The target was MepB, a protein from Bacillota, with the sequence: MDDKNFIRYIGDYRVHDSSIETILQNEDIIQVYLISNENEKIIVTFIDVKSMKSNRPEGMILYSISEMKEQPPFRKFIFVNWDEDNDASLEIIAKDCIFNN

The starting binder was a 125-residue nanobody, numbered here sequentially along its chain: QVQLVESGGGSVQAGGSLRLSCVASGDVDSILSLGWFRQAPGKEREGVAALDVVFGRTYYADSVKGRFTVSLDNAKNTVYLQMNSLKPEDTALYYCAARTVPYPLSIKPKRYGYWGQGTQVTVSA

Predicted starting complex, target first:
Amino acid sequence: MDDKNFIRYIGDYRVHDSSIETILQNEDIIQVYLISNENEKIIVTFIDVKSMKSNRPEGMILYSISEMKEQPPFRKFIFVNWDEDNDASLEIIAKDCIFNN
Amino acid sequence: QVQLVESGGGSVQAGGSLRLSCVASGDVDSILSLGWFRQAPGKEREGVAALDVVFGRTYYADSVKGRFTVSLDNAKNTVYLQMNSLKPEDTALYYCAARTVPYPLSIKPKRYGYWGQGTQVTVSA
Repeated sequence: MDDKNFIRYIGDYRVHDSSIETILQNEDIIQVYLISNENEKIIVTFIDVKSMKSNRPEGMILYSISEMKEQPPFRKFIFVNWDEDNDASLEIIAKDCIFNN
Repeated sequence: QVQLVESGGGSVQAGGSLRLSCVASGDVDSILSLGWFRQAPGKEREGVAALDVVFGRTYYADSVKGRFTVSLDNAKNTVYLQMNSLKPEDTALYYCAARTVPYPLSIKPKRYGYWGQGTQVTVSA
């Protein structure tokens, strides 16, 4: 990841050390269900999804969700794997991202 | 651009203590992690301790766990390394480094893009 392209961390402190439980997609909406390290459910909903690139994302323990620069109107979201030696990955390009429960 | 200036090095006898300081300036809002590294003559540079500025997480090399403590004073943009129970094998040039890319917290030198010039720590038997 290039530091010139990093925008911000997405979500609050509960995203740190959370794990991906499941990913549900309906048309251009993707919901990513996270479980915090204190067993709280967190739902991240991506709106107007252009693409999703993943490799065995379920069970991945997150360091962060990081927003990277993308050509407007789209935004790029990388689910950063705590374990740099693990190839599990999830990247979503979408117009918006909201947290709900 | 980030600038880092270390201080606090010196000579002590084994069992002694030192506190290193590193003052960050420039684009300090871009810093995601601050770390301490060291290099002894004839050896590769190695990670000692690191602190994630956003999440508050710390990480220590096994060789220093329980003896060294990294801490941050955000108001002064200063990271400290408290070194207790010093051993001759802790003798090295100590560097402060900053990570501005969103990788997980690490003591791998390649994750750090900005480096100080170093401060010498010498521990005599």

The site combined the target's N-terminal Met1, Asp3 and Phe6, strand residues including Tyr9, Asp17, Tyr63 and Val80, and the loop residues His16, Trp82 and Glu84. The nanobody engaged it mainly through CDR2 and CDR3. All structures and binding outcomes were estimated by computation, and none was measured.

The first mutant, with tyrosine in place of Leu105 and asparagine in place of Lys108, was evaluated for binding, and the prediction was strongly unfavorable. In CDR3, Leu105 had rested against target Tyr63 and hydrogen-bonded to it through the backbone, while Lys108 had formed a salt bridge with target Glu84. The mutant could not be placed reliably, and either added bulk or lost charge may have been responsible.

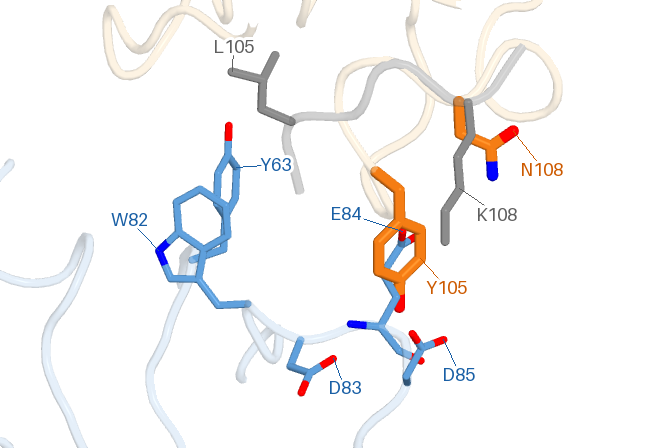
Tyr105 and Asn108 laid onto the earlier pose near target Tyr63, Trp82 and Glu84, with old side chains gray, new ones orange and target residues blue. Throughout, dashed lines are the polar contacts of just the one model drawn; a bond that most other predictions lack is treated as absent in the text.

Tyrosine in place of Arg57, with arginine in place of Tyr114, was predicted to make the binder far less potent. Arg57 in CDR2 had contacted target Trp82, hydrogen-bonded to His16 and formed a salt bridge with Asp17, which tyrosine cannot do. Tyr114 in CDR3 had only grazed target Asp3. No dependable pose emerged, and the two effects could not be separated.

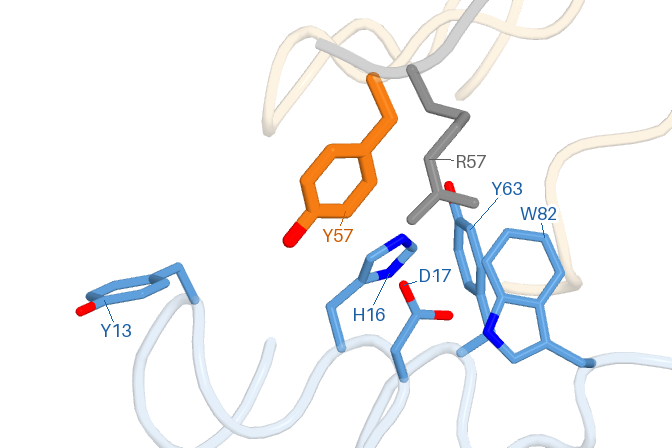
Tyrosine in place of Arg57, with target His16, Asp17 and Trp82.

The mutant with arginine in place of Gly56 was predicted to bind more tightly and became the running best. Neither residue at this CDR2 position touched the target consistently, although binder Val101 gained contact with target Asp2. Added positive charge may have suited the acidic target, but no direct contact explained the gain.

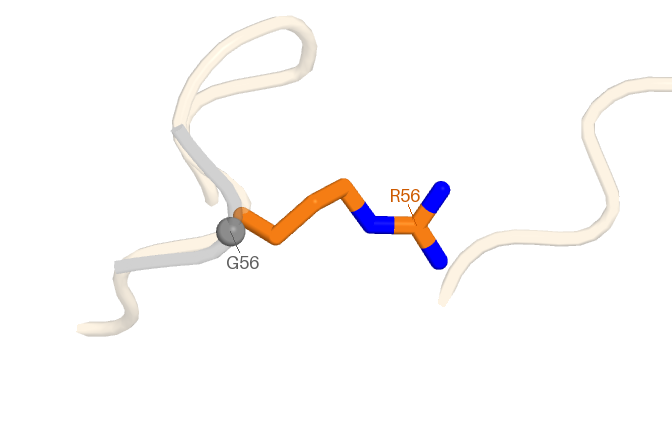
Arginine in place of Gly56, with no target residue close enough to draw.

Arginine in place of Tyr103 received a strongly unfavorable prediction. This CDR3 tyrosine had lain against target Met1 and hydrogen-bonded to its backbone. Arginine instead paired with target Glu84, while binder Lys108 lost that salt bridge and binder Leu32 lost contact with target Tyr9. The mutation appeared to trade the hold on Met1 for an acid that was already engaged.

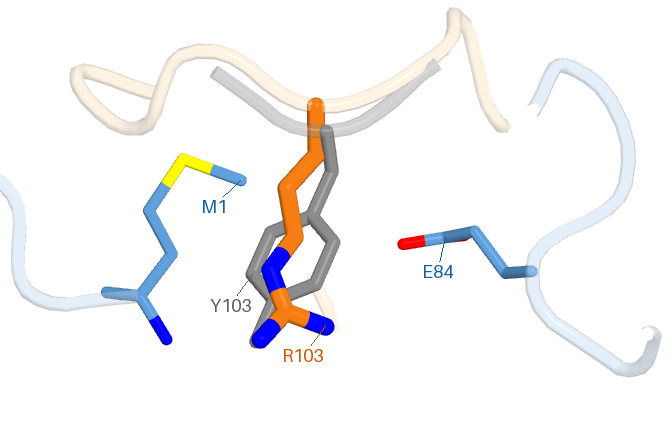
Arginine in place of Tyr103, with target Met1 and Glu84.

Glutamate in place of Lys110 was expected to leave the binder much less potent. Neither side chain at this CDR3 position made steady contact, and binder Pro102 newly touched target Tyr9. The contacts did not explain the loss, though reversing a positive charge may have been costly against an acidic target.

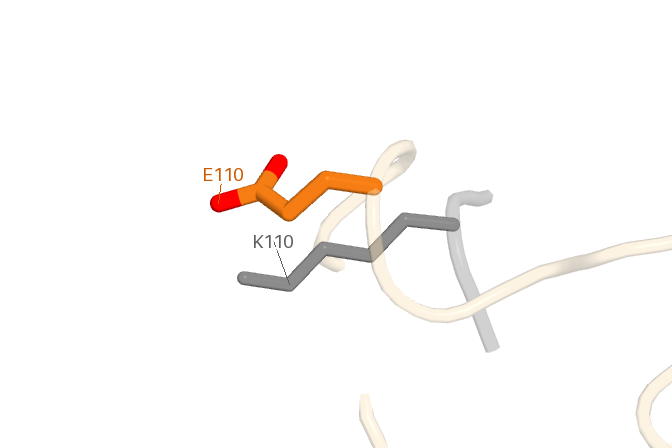
Glutamate in place of Lys110, with no target residue close enough to draw.

With lysine in place of Ser33, the binder was modelled as binding far less tightly than the running best. The CDR1 serine had no persistent target contact, yet the mutant's pose was uncertain, suggesting that a long, charged side chain fitted poorly here.

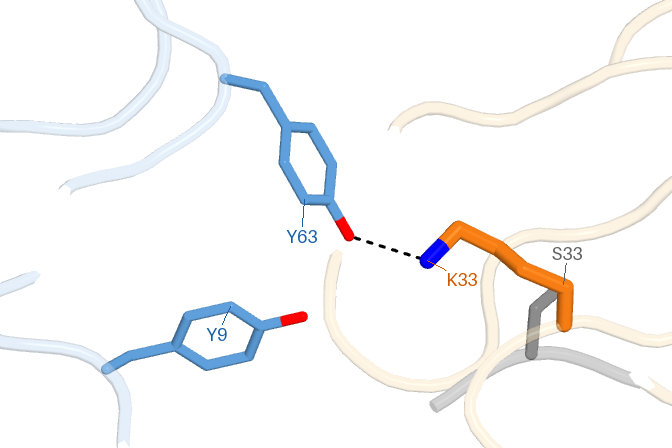
Lysine in place of Ser33, with target Tyr9 and Tyr63.

For alanine in place of Val101 together with arginine in place of Lys108, the computed call was strongly favorable. Both CDR3 mutations were carried forward with Arg56 as the running best. Alanine kept valine's contact with target Asp3 but gave up Asp2. Arginine retained the salt bridge to target Glu84 and added one to Asp85, plausibly because its broad guanidinium group could span neighboring acids. Neither mutation was tested alone, so the credit belonged to the pair.

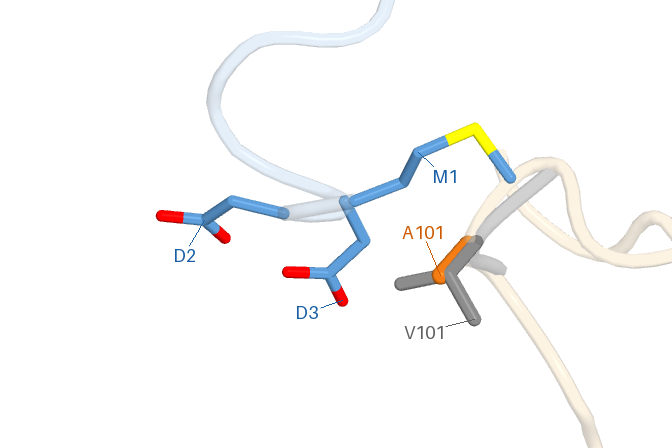
Alanine in place of Val101, with target Met1, Asp2 and Asp3.

Serine in place of Asp29, with arginine in place of Tyr103, was predicted to reduce potency sharply. Position 29 in CDR1 made no steady contact before or after. Arg103 formed a salt bridge with target Asp3 but lacked tyrosine's hold on Met1. Binder Pro102 lost target Met68 and gained Tyr9, and binder Arg108 lost its bridge to Glu84, suggesting that CDR3 had shifted.

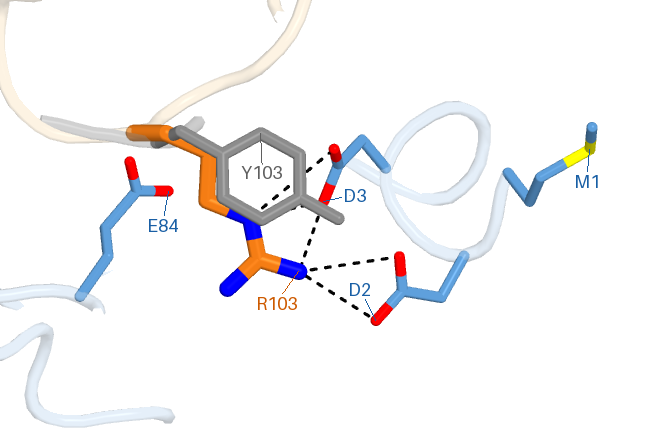
Arginine in place of Tyr103, with target Met1, Asp2, Asp3 and Glu84.

The mutant with tyrosine in place of Ser106 was expected to bind less tightly than the running best. Both residues at this CDR3 position merely brushed target Glu84. The ring added no evident interaction, and the contacts left the decline unexplained.

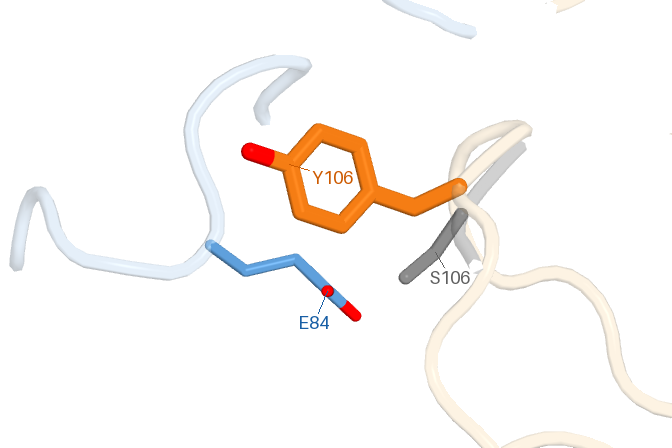
Tyrosine in place of Ser106, with target Glu84.

Leucine in place of Pro102, with phenylalanine in place of Arg108, was computed to be highly unfavorable. Pro102 had nestled among target Met1, Phe6, Ser66 and Met68, and Arg108 had paired with Glu84 and Asp85. The mutant had no reliable pose. Losing proline's rigidity or presenting an uncharged ring to the acids could each have contributed.

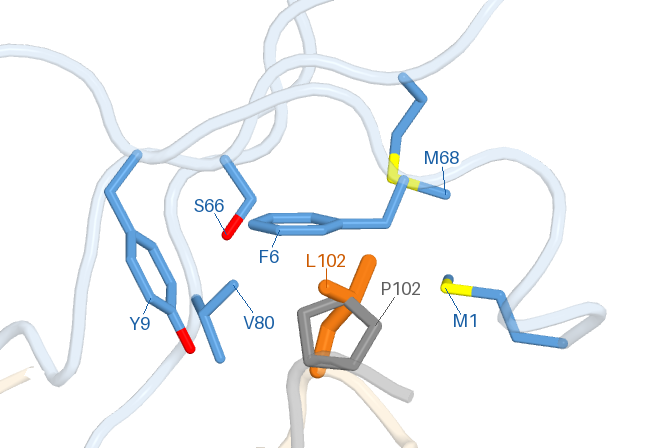
Leucine in place of Pro102, with target Met1, Phe6, Ser66 and Met68.

Lysine in place of Ser33, now on the updated running best, was predicted to render the binder far less potent. This time the lysine hydrogen-bonded to target Tyr63, and binder Pro102 gained contact with Tyr9. The new bond may not have repaid the cost of fitting a long, charged residue beside an aromatic surface.

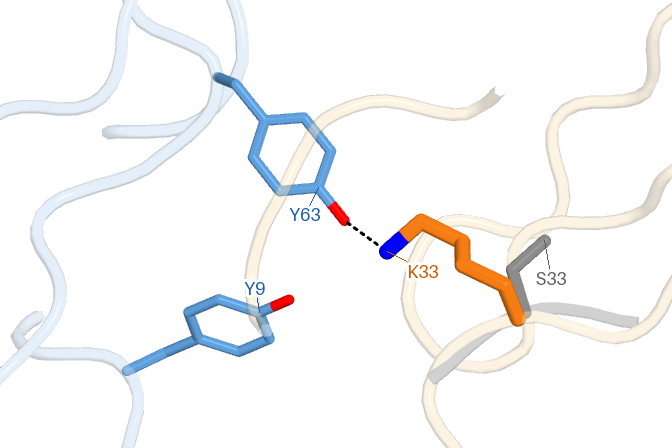
Lysine in place of Ser33, with target Tyr9 and Tyr63.

Arginine in place of Tyr103, made alone on this running best, gave much weaker modelled binding. It touched target Met1 without the backbone hydrogen bond and paired with Glu84, which binder Arg108 no longer bridged. Binder Thr100 also lost packing with target Asp3, and Pro102 with Met68. Whichever acid Arg103 reached, it seemed to disturb the rest of the loop.

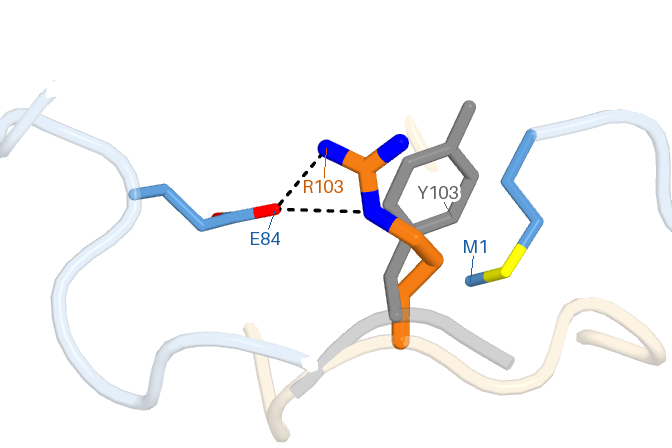
Arginine in place of Tyr103, with target Met1 and Glu84.

Phenylalanine in place of Leu32, with tryptophan in place of Tyr103, drew a strongly unfavorable prediction. Phe32 in CDR1 preserved leucine's contacts with target Phe6 and Tyr9, whereas Trp103 left Met1 for Val80. Binder Ala101, Pro102 and Pro104 lost target Asp3, Met68 and Glu84, respectively. Like arginine, tryptophan failed to reproduce tyrosine's hydrogen bond, although a cost from Phe32 could not be excluded.

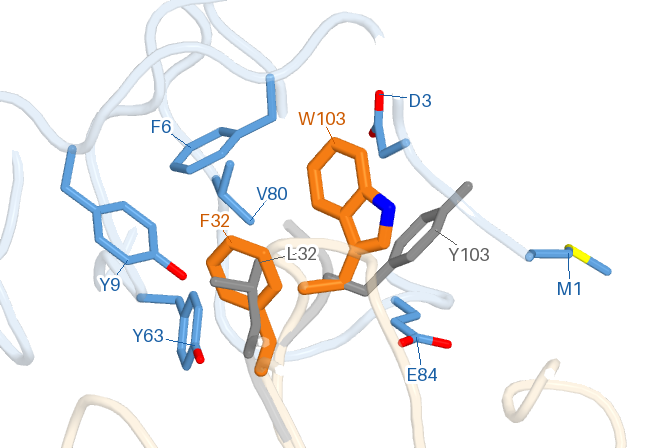
Tryptophan in place of Tyr103 and phenylalanine in place of Leu32, with target Met1, Phe6, Tyr9 and Val80.

Asparagine in place of Pro102, with glycine in place of Pro104, was expected to lower potency greatly. Pro104 had fitted against target Tyr63, Val80, Trp82 and Glu84, complementing the patch covered by Pro102. No trustworthy pose was found. Removing both rings probably sacrificed nonpolar surface and loosened CDR3.

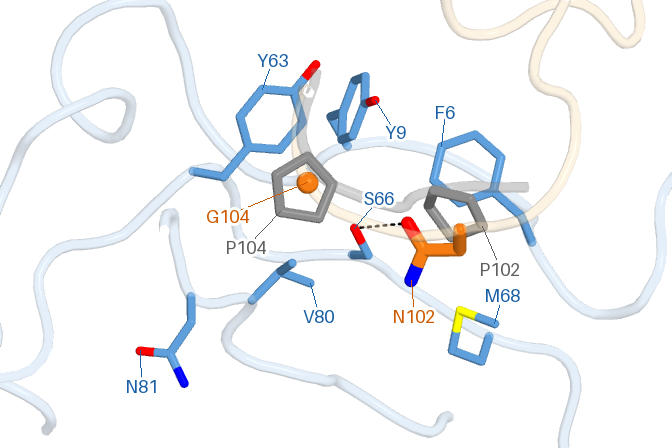
Asparagine in place of Pro102 and glycine in place of Pro104, with target Phe6, Tyr63, Met68 and Val80.

The mutant with aspartate in place of Phe55 was predicted to bind far less tightly and could not be positioned with confidence. The CDR2 phenylalanine had lain against target Tyr9, His16, Tyr63 and Ser64. A short, charged side chain was presumably a poor match for this largely aromatic patch.

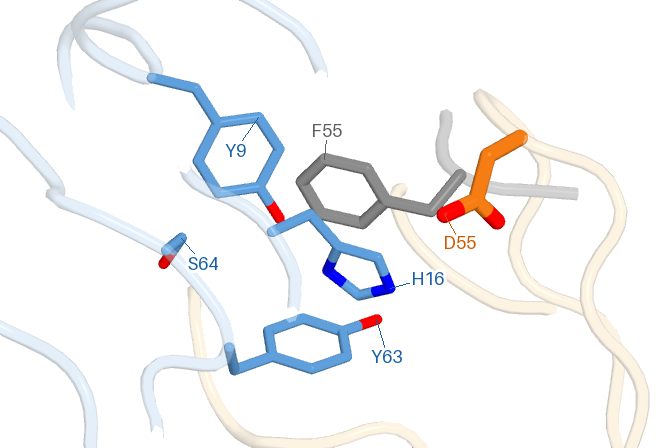
Aspartate in place of Phe55, laid onto the earlier pose with target Tyr9, His16, Tyr63 and Ser64.

Serine in place of Thr100, with isoleucine in place of Pro104, was computed to be very unfavorable, and the pose was uncertain. Thr100 in CDR3 had both touched and hydrogen-bonded to target Asp3. Serine retained a hydroxyl but lacked the methyl, while isoleucine, though nonpolar, lacked proline's backbone constraint. Either change might have unsettled the loop.

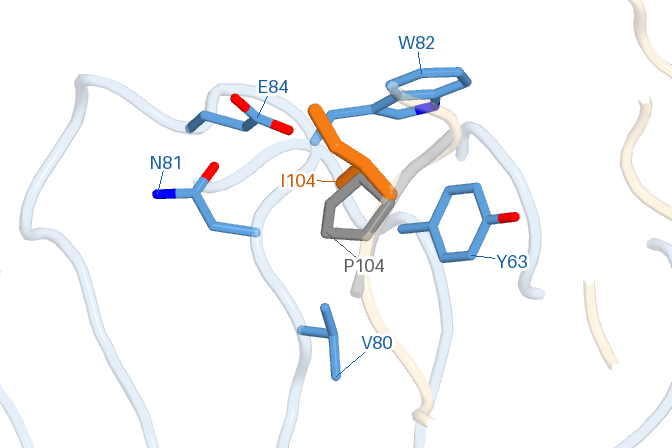
Isoleucine in place of Pro104, with target Tyr63, Val80, Trp82 and Glu84.

Serine in place of Asp29, on its own, was predicted to leave the binder about equally potent and was not retained. Neither residue contacted the target steadily. This pointed to Arg103 as the cause of the loss when the two mutations were combined.

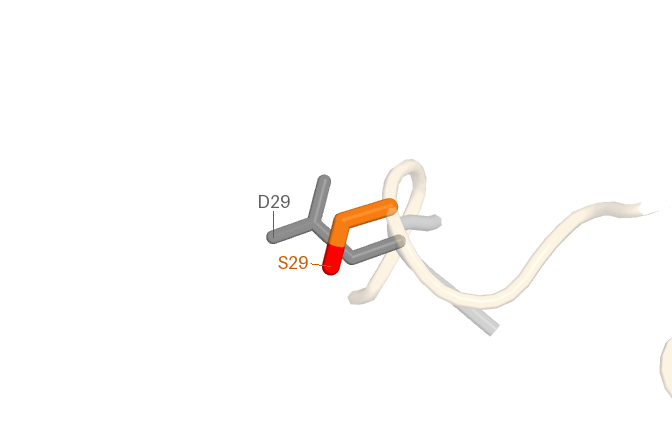
Serine in place of Asp29, with no target residue close enough to draw.

The best design overall carried Arg56, Ala101 and Arg108. It had a confidently modelled interface and was predicted to bind far better than the starting nanobody. Its sequence was: QVQLVESGGGSVQAGGSLRLSCVASGDVDSILSLGWFRQAPGKEREGVAALDVVFRRTYYADSVKGRFTVSLDNAKNTVYLQMNSLKPEDTALYYCAARTAPYPLSIRPKRYGYWGQGTQVTVSA

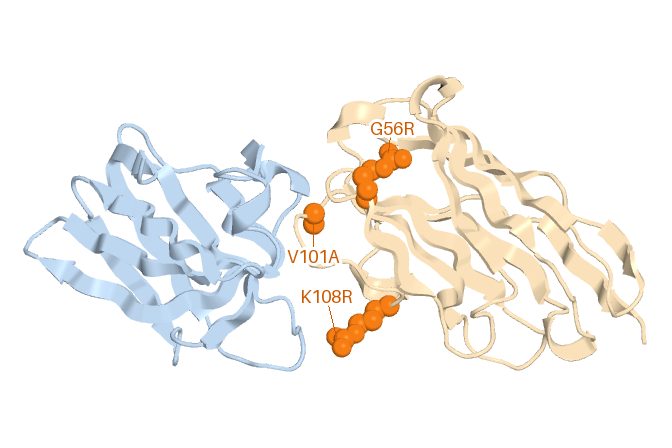
The final complex, with the target pale blue, the binder pale orange and the side chains that differ from the start as orange spheres.

The predictions favored a binder with rings over the target's aromatic and nonpolar surface: Phe55 against Tyr9, His16 and Tyr63, Pro102 against Phe6 and Met68, and Pro104 against Val80 and Trp82. Binder Leu32, Val54 and Leu105 extended this packing. Hydrogen bonds ran from binder Tyr103 to the target's Met1 backbone, from Thr100 to Asp3 and from Asp52 to Tyr63. Target acids were met by arginines, with Arg57 at Asp17, Arg111 at Glu84 and Arg108 at both Glu84 and Asp85, the last introduced alongside a small alanine at 101.

Positive charge was favored only in the right places: the predictions supported arginine at binder position 56 but disfavored arginine at 103 and lysine at 33. They also argued against acids at 55 or 110, tyrosine at 106 and, on the evidence of paired mutations only, replacing Pro102, Pro104 or Arg57 or removing the charge at 108.